A leucine on a target helix sits at the middle of this site, with hydrophobic neighbours around it and lysines and arginines on its flanks. The target is a DNA-binding helix-turn-helix protein from Kingella, and the binder is an antibody Fv. Nothing here has been assayed: every structure and every effect on binding is a model's prediction.

Target: MTTPTPPTPKQPRATKNKTTLSAQQRSAFRNQILRELWQGKLTQGQALKRLRIEMLGLKQAQFAKLVGISLPSLSNVENDRVVSVELINKAFKPFGVALSLVPMRFDEMEAMF

Starting Fv: VH: QVQLQESGPGLVKPSETLSLTCTVSGFDLLFDFVHWVRQAPGKGLEWLGVILNDFYTHYNTPFTSRLTISVDTSKNQFSLKLSSVTAADTAVYYCARELRMVMDHWGQGTLVTVSS VL: EIVLTQSPDFQSVTPKEKVTITCRASQSVDDDLHWYQQKPDQSPKLLIKHASTLQSGIPSRFSGSGSGTDFTLTINSLEAEDAATYYCQQSDFTGNTFGQGTKLEIK

The two are predicted to dock like this:
Amino acid sequence: MTTPTPPTPKQPRATKNKTTLSAQQRSAFRNQILRELWQGKLTQGQALKRLRIEMLGLKQAQFAKLVGISLPSLSNVENDRVVSVELINKAFKPFGVALSLVPMRFDEMEAMF
Amino acid sequence: QVQLQESGPGLVKPSETLSLTCTVSGFDLLFDFVHWVRQAPGKGLEWLGVILNDFYTHYNTPFTSRLTISVDTSKNQFSLKLSSVTAADTAVYYCARELRMVMDHWGQGTLVTVSS
Amino acid sequence: EIVLTQSPDFQSVTPKEKVTITCRASQSVDDDLHWYQQKPDQSPKLLIKHASTLQSGIPSRFSGSGSGTDFTLTINSLEAEDAATYYCQQSDFTGNTFGQGTKLEIK
């Protein structure tokens, strides 16, 4: 409940902390970016770039070191070039997501759990 | 609103393991980096290592065999363990939050003395 | 591994004067260099981030400049409360991250 709410927000609003996001605000931001990715409003590369910059504040070279891939590989991921699932999963791991196969039918997915 | 506070035993015998805890609030335990830095009496700041949740940990080269940094998200705590201590490990130990590559909030520090 | 070398190690200065402290990196760090102030028996405090950006709440008499390998912290019109040790720091996931410090005393 509390994690996804404020804003941009909040609590924080027209107030003094406009440039620094709280822990709650960053969780809400991550979830918003992931929703936009799942809705097709962002590409994988666009989503990763925003997460890298807005969640961690890292330049590409710094982020590549963090996730253990080369700078050219990270550039390829962020520019939506063809890369392996392994590279995509390494790049998204700090944000708690990975590519996987899921049933296309919801009832089949639900029955598995 | 970000707060960090170190705690630990104050005195540790040589060859034993130094254990410290950093209790935090106002903190994103998943996405904020936490650093450990120490300062021997009368000396400069020495970076020990960094952690980002259970995903990433990196230690300063001289400490790779002796240092463990970890997090317990259920307790809002980060921990440091330094094994096989000697008098050279006597220092004030700090934890600090990193955001956007800078350590913008520091704990008050806790002195650990290694003495027989 | 990046080594940061500060100059001078120690300086005694008169209040109201301008003070310049330098930090030299052994290889380019772009603008990823930061400055901290530490008063006796206190934790370090962030002054300048990313070479030249003043941290919120820090007096405007502090400024930073430089990029690449040569960086400067400047204190215009020194105050008695500025007596402290100053550290530069390079942010990286590998290697040594702090300069050796510059101790500043006020006459």

Binder residues are marked VH or VL, and numbering is sequential along each chain, with no antibody scheme. That central leucine, target L66, initially meets VH F33, L52, F55 and Y56. Salt bridges join VH D32 to target R26, VL D31 and D32 to target K59, and VL D92 to target K65.

## Round 1: CDR-H1 and H2

The variant with VH D28S, F31W and H58F is predicted to associate with the target more readily than the starting design, and becomes the current lead.

VH W31 keeps the phenylalanine's packing against target R30, M55 and F95, and adds hydrogen bonds to target S27 and, through backbone, R26. It also rests against R26, which VH S28 gives up while staying on target A23. VH F58 reaches target L66, where histidine had no steady contact. Meanwhile VH Y56 spreads onto target V67, K93 and P94, largely replacing VH F55. Broader aromatic coverage plausibly helps, though no edit is isolated.

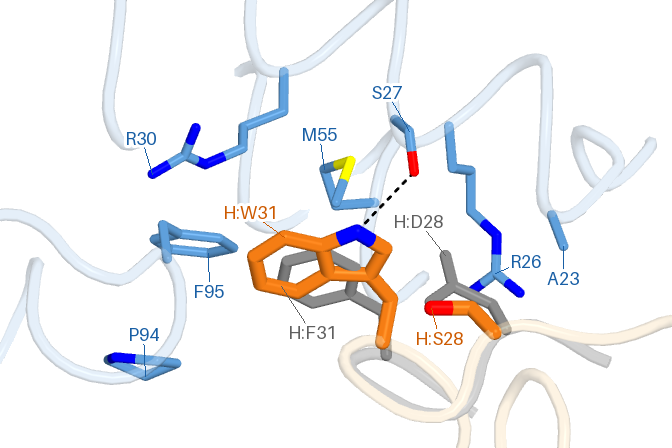
VH F31W and D28S, old side chains gray and new ones orange, with target residues including R26, S27 and M55 in blue. These views use one predicted model apiece and draw its polar contacts as dashes; the discussion ignores those that don't recur across predictions.

## Round 2: CDR-H1 and H2

Consider VH F27Y and L52P. Together they severely hurt predicted binding, and the model cannot place the variant reliably. In the current lead, VH F27 only grazes target A23, while VH L52 lies against target L66. Proline is the likelier culprit, since it offers less hydrophobic reach and constrains the backbone.

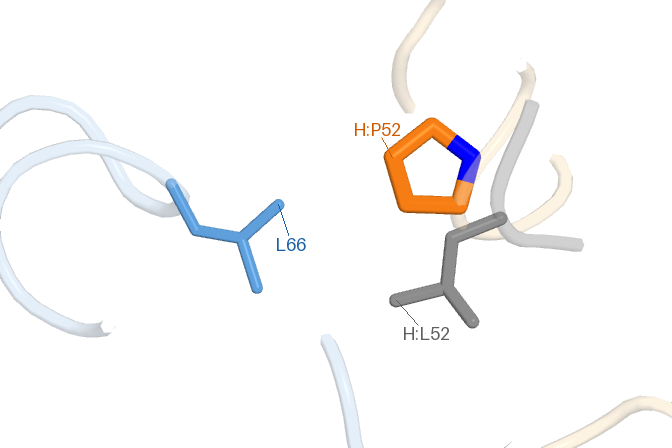
VH L52P beside target L66.

## Round 3: CDR-L1 and L2

With VL D30K and S52E, modelled association seems to deteriorate. VL D30 brushes target K59, whereas the lysine finds no steady partner, and VL position 52 has none before or after. Hydrogen bonds from VH W31 to target S27 and from VL D32 to target Q62 disappear. A positive charge probably suits the acidic patch facing K59 poorly.

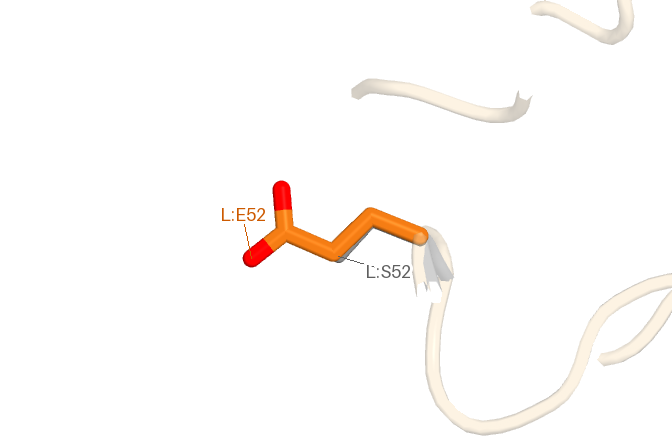
VL S52E, with no target residue near enough to draw.

## Round 4: CDR-H2

Our read on VH N53D and Y56R is a large loss in predicted affinity, with no dependable pose. VH N53 scarcely reaches target P94, but VH Y56 covers target L66, V67, K93 and P94. Arginine removes that ring and brings positive charge near K93, either of which could explain the loss.

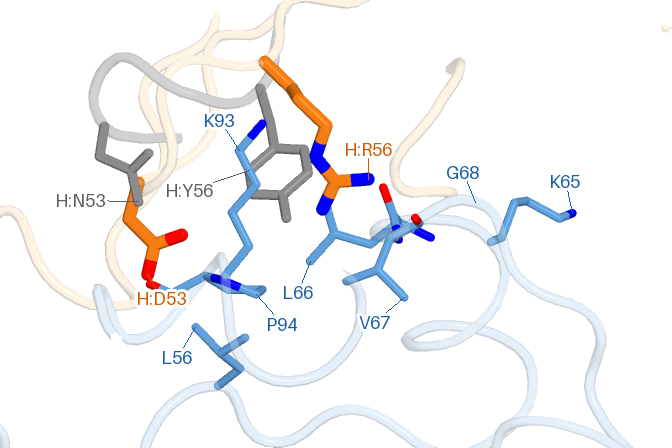
VH Y56R and N53D with target L66, V67, K93 and P94.

## Round 5: CDR-H2 and L1

The binder bearing VH L52F and VL L33F outperforms the current lead in the predictions, and both edits carry forward. VH F52 retains the leucine's contact with target L66 and extends to target L56 and P94, suggesting that the ring fills this hydrophobic surface better. VL position 33 makes no steady target contact either way, although an indirect contribution remains possible.

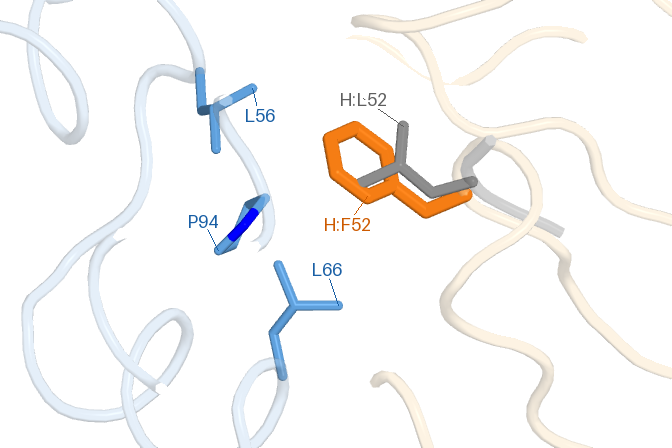
VH L52F with target L56, L66 and P94.

## Round 6: CDR-H3 and L3

The verdict on VH M101D and VL D92E is sharply reduced predicted binding, without a trustworthy pose. In the current lead, VH M101 sits against target L58 and Q62, and VL D92 pairs with target K65. Glutamate at least preserves the charge, so placing aspartate against a leucine looks like the more costly change.

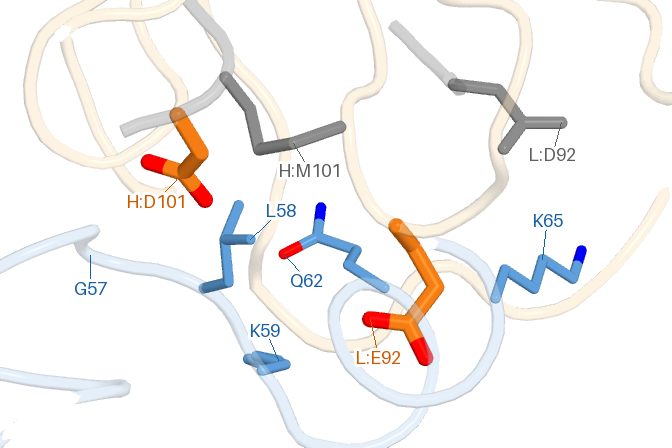
VH M101D and VL D92E with target L58, Q62 and K65.

## Round 7: CDR-H2 and L3

The variant with VH F58Y and VL F93I is expected to associate less readily than the current lead. VH Y58 loses the phenylalanine's hold on target L66, perhaps because its hydroxyl fits poorly there. VL I93 keeps target L58, Q62 and L66 and adds K65. Elsewhere, VH F52 leaves target P94 and VH Y56 leaves target K93, so looser CDR-H2 packing may be responsible.

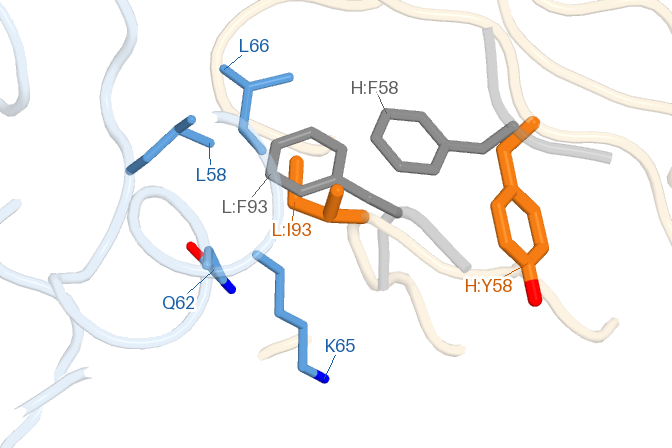
VL F93I and VH F58Y with target L58, Q62, K65 and L66.

## Round 8: CDR-H2

Consider VH F55E and Y56N. The pair badly hurts modelled binding and leaves the pose uncertain. Two neighbouring rings go at once: VH F55 from target K93, and VH Y56 from the patch around target L66 and P94. A small, polar asparagine is unlikely to cover that patch, though this round cannot separate the edits.

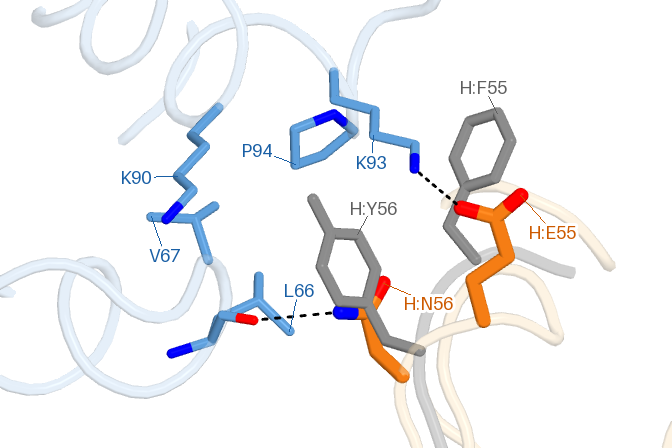
VH Y56N and F55E with target L66, V67, K93 and P94.

## Round 9: CDR-H2 and H3

With VH Y56T and L99V, computed association seems to deteriorate steeply, and no convincing complex emerges. VH L99 only skims target R26 in the current lead, so suspicion again falls on VH position 56. Threonine retains a hydroxyl but lacks the broad face that tyrosine lays across target L66 and P94.

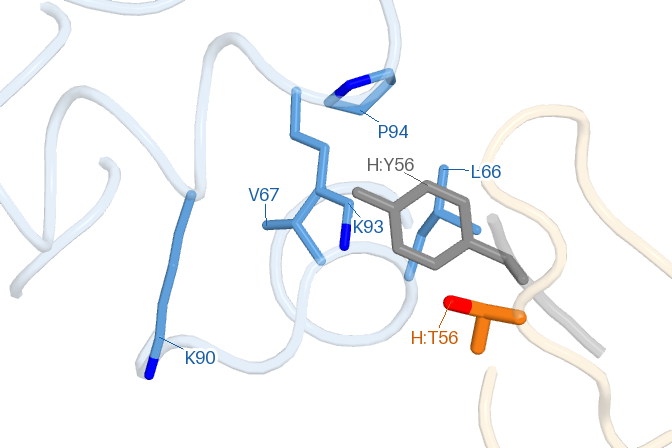
VH Y56T with target L66, V67, K93 and P94.

## Round 10: CDR-H1, H3 and L1

Our read on VH W31I, VH M101S and VL D31Q is a large drop in expected affinity, with the pose unresolved. The edits remove the ring lying on target R26, R30, M55 and F95, the methionine on target L58 and Q62, and a charge paired with target K59. Any of these could matter, and their shares are unknown.

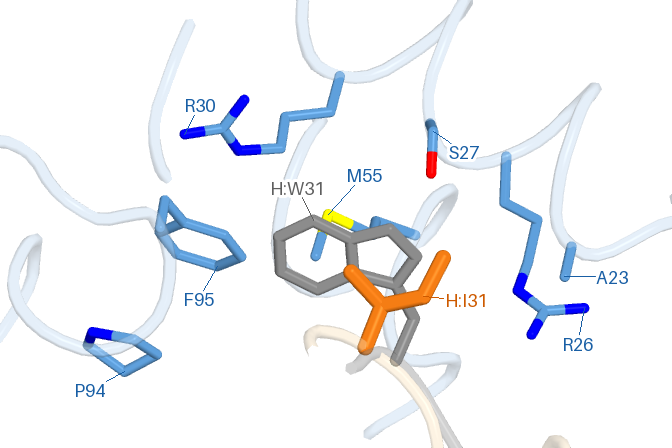
VH W31I with target R26, S27, R30, M55 and F95.

## Round 11: CDR-H3 and L3

The binder bearing VH R100F and VL F93V performs about like the current lead in the model, and neither edit is kept. VH R100 touches target G57, while phenylalanine also reaches target T19, M55 and L56. VL V93 still meets target L58, Q62 and L66. The wider CDR-H3 contact may add little, or the smaller valine may offset it.

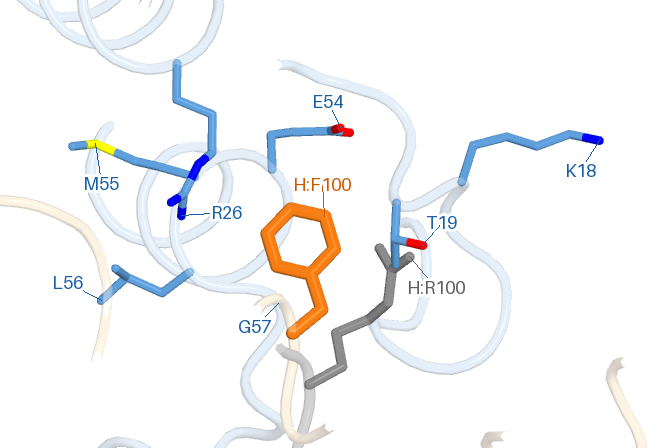
VH R100F with target T19, M55, L56 and G57.

## Round 12: CDR-H1 and H3

The verdict on VH F33T and R100L is much weaker computed binding, with no reliable placement. In the current lead, VH F33 presses on target L66 and VH R100 on target G57. Since the previous round replaces that arginine without net harm, losing the ring against L66 is the likelier cause.

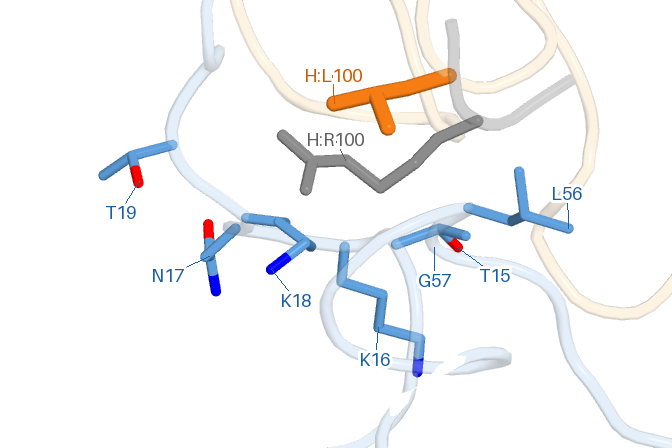
VH R100L with target K18, T19, L56 and G57.

## Round 13: CDR-H1 and L1

The variant with VH F33Y and VL D32Y is predicted to associate far less readily than the current lead, and its pose is unsettled. VL D32 supplies a salt bridge to target K59 and a hydrogen bond to target Q62, a combination that neutral tyrosine cannot reproduce. The VH edit adds a hydroxyl to a ring lying on target L66. Both changes could be costly.

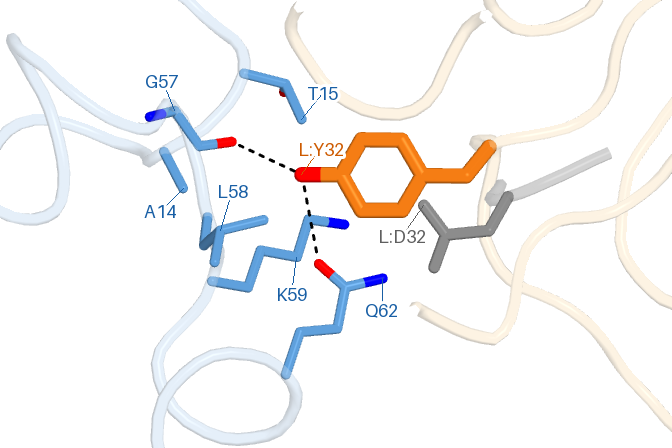
VL D32Y with target L58, K59 and Q62.

## Round 14: CDR-H1 and H2

Consider VH F27Y and N53V. Together they hurt predicted binding. VH Y27 firms up a glancing contact with target A23, while VH V53 loses the asparagine's faint touch on target P94. VH F55 gains target P94 and VH R100 gains target K18, but VL T94 leaves target K65. These mixed shifts do not explain the decline.

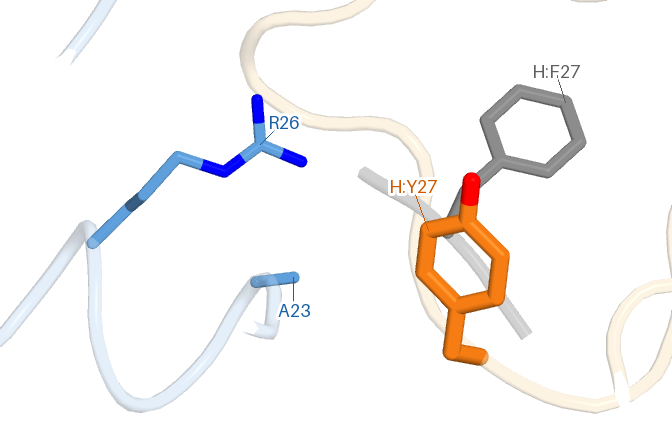
VH F27Y with target A23 and R26.

## Round 15: CDR-H2 and L3

With VH Y56I and VL F93L, modelled association seems to deteriorate greatly. VH I56 holds target L66 and P94 but gives up V67 and K93. VL L93 keeps the phenylalanine's partners, and VH N53 gains a hydrogen bond to the backbone of target P94. Hydrophobicity alone may not substitute for tyrosine's flat ring, although the VL edit could share the cost.

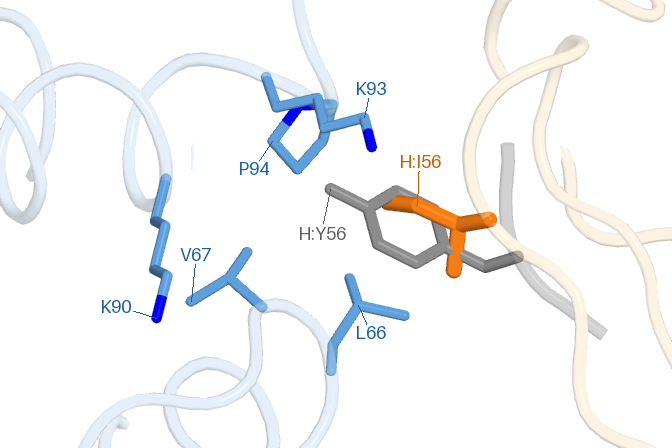
VH Y56I with target L66, V67, K93 and P94.

## Round 16: CDR-H2

Our read on VH N53Q and F55E is a gain in predicted affinity, and this variant becomes the current lead. The longer VH Q53 settles against target P94 and hydrogen-bonds to its backbone. VH E55 stays against target K93 and adds a salt bridge. These polar contacts apparently outweigh the packing lost between VH F52 and target P94, and between VH Y56 and target V67 and K93.

VH F55E also appears in round 8, which points to VH Y56N as the trouble there.

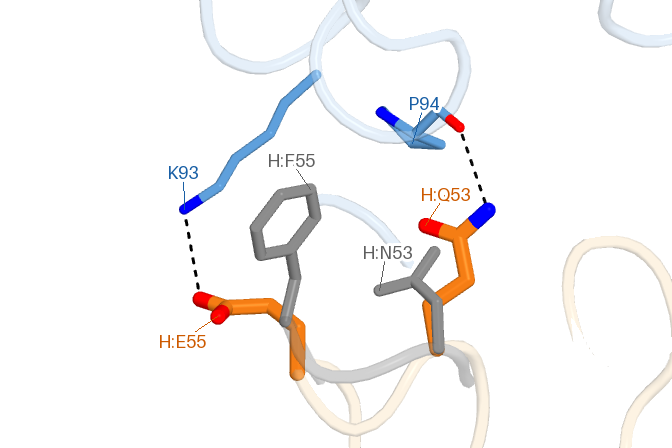
VH F55E and N53Q with target K93 and P94.

## The resulting design

The round 16 variant is the best overall, with far better predicted binding than the start. It carries VH D28S, F31W, L52F, N53Q, F55E and H58F, plus VL L33F.

Final Fv: VH: QVQLQESGPGLVKPSETLSLTCTVSGFSLLWDFVHWVRQAPGKGLEWLGVIFQDEYTFYNTPFTSRLTISVDTSKNQFSLKLSSVTAADTAVYYCARELRMVMDHWGQGTLVTVSS VL: EIVLTQSPDFQSVTPKEKVTITCRASQSVDDDFHWYQQKPDQSPKLLIKHASTLQSGIPSRFSGSGSGTDFTLTINSLEAEDAATYYCQQSDFTGNTFGQGTKLEIK

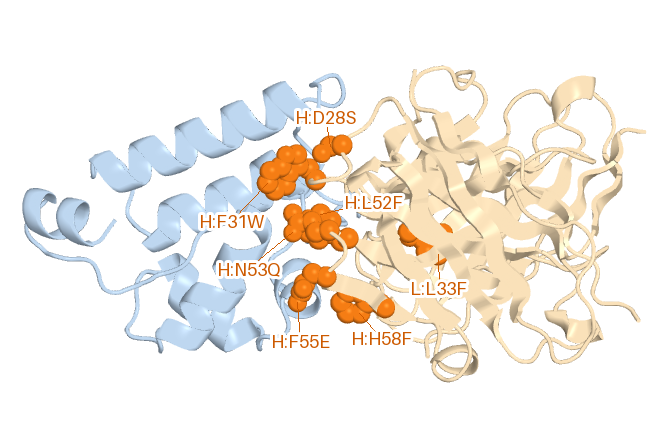
The whole final complex, target pale blue and binder pale orange, with side chains that differ from the start as orange spheres.

## What the predictions favor

Because the edits come in groups, preferences at single positions are inferences. At the centre, the predictions favor aromatic rings around target L66: VH F33, F52, Y56 and F58, with VL F93. Beside them they favor tryptophan at VH 31, against target R30, M55 and F95, and a hydrophobic side chain such as VH M101 on target L58.

At the rim, they favor acids facing the target's bases: VH D32 for R26, VH E55 for K93, VL D30, D31 and D32 for K59, and VL D92 for K65. Glutamine at VH 53 supplies a hydrogen bond to the backbone of target P94.

The clearest change to avoid is replacing VH Y56, since every variant that does so fares far worse in the model. The predictions also disfavor proline at VH 52, small polar residues at VH 33 or 101, added hydroxyls on VH F33 or F58, and neutralizing or reversing the VL charges that face target K59.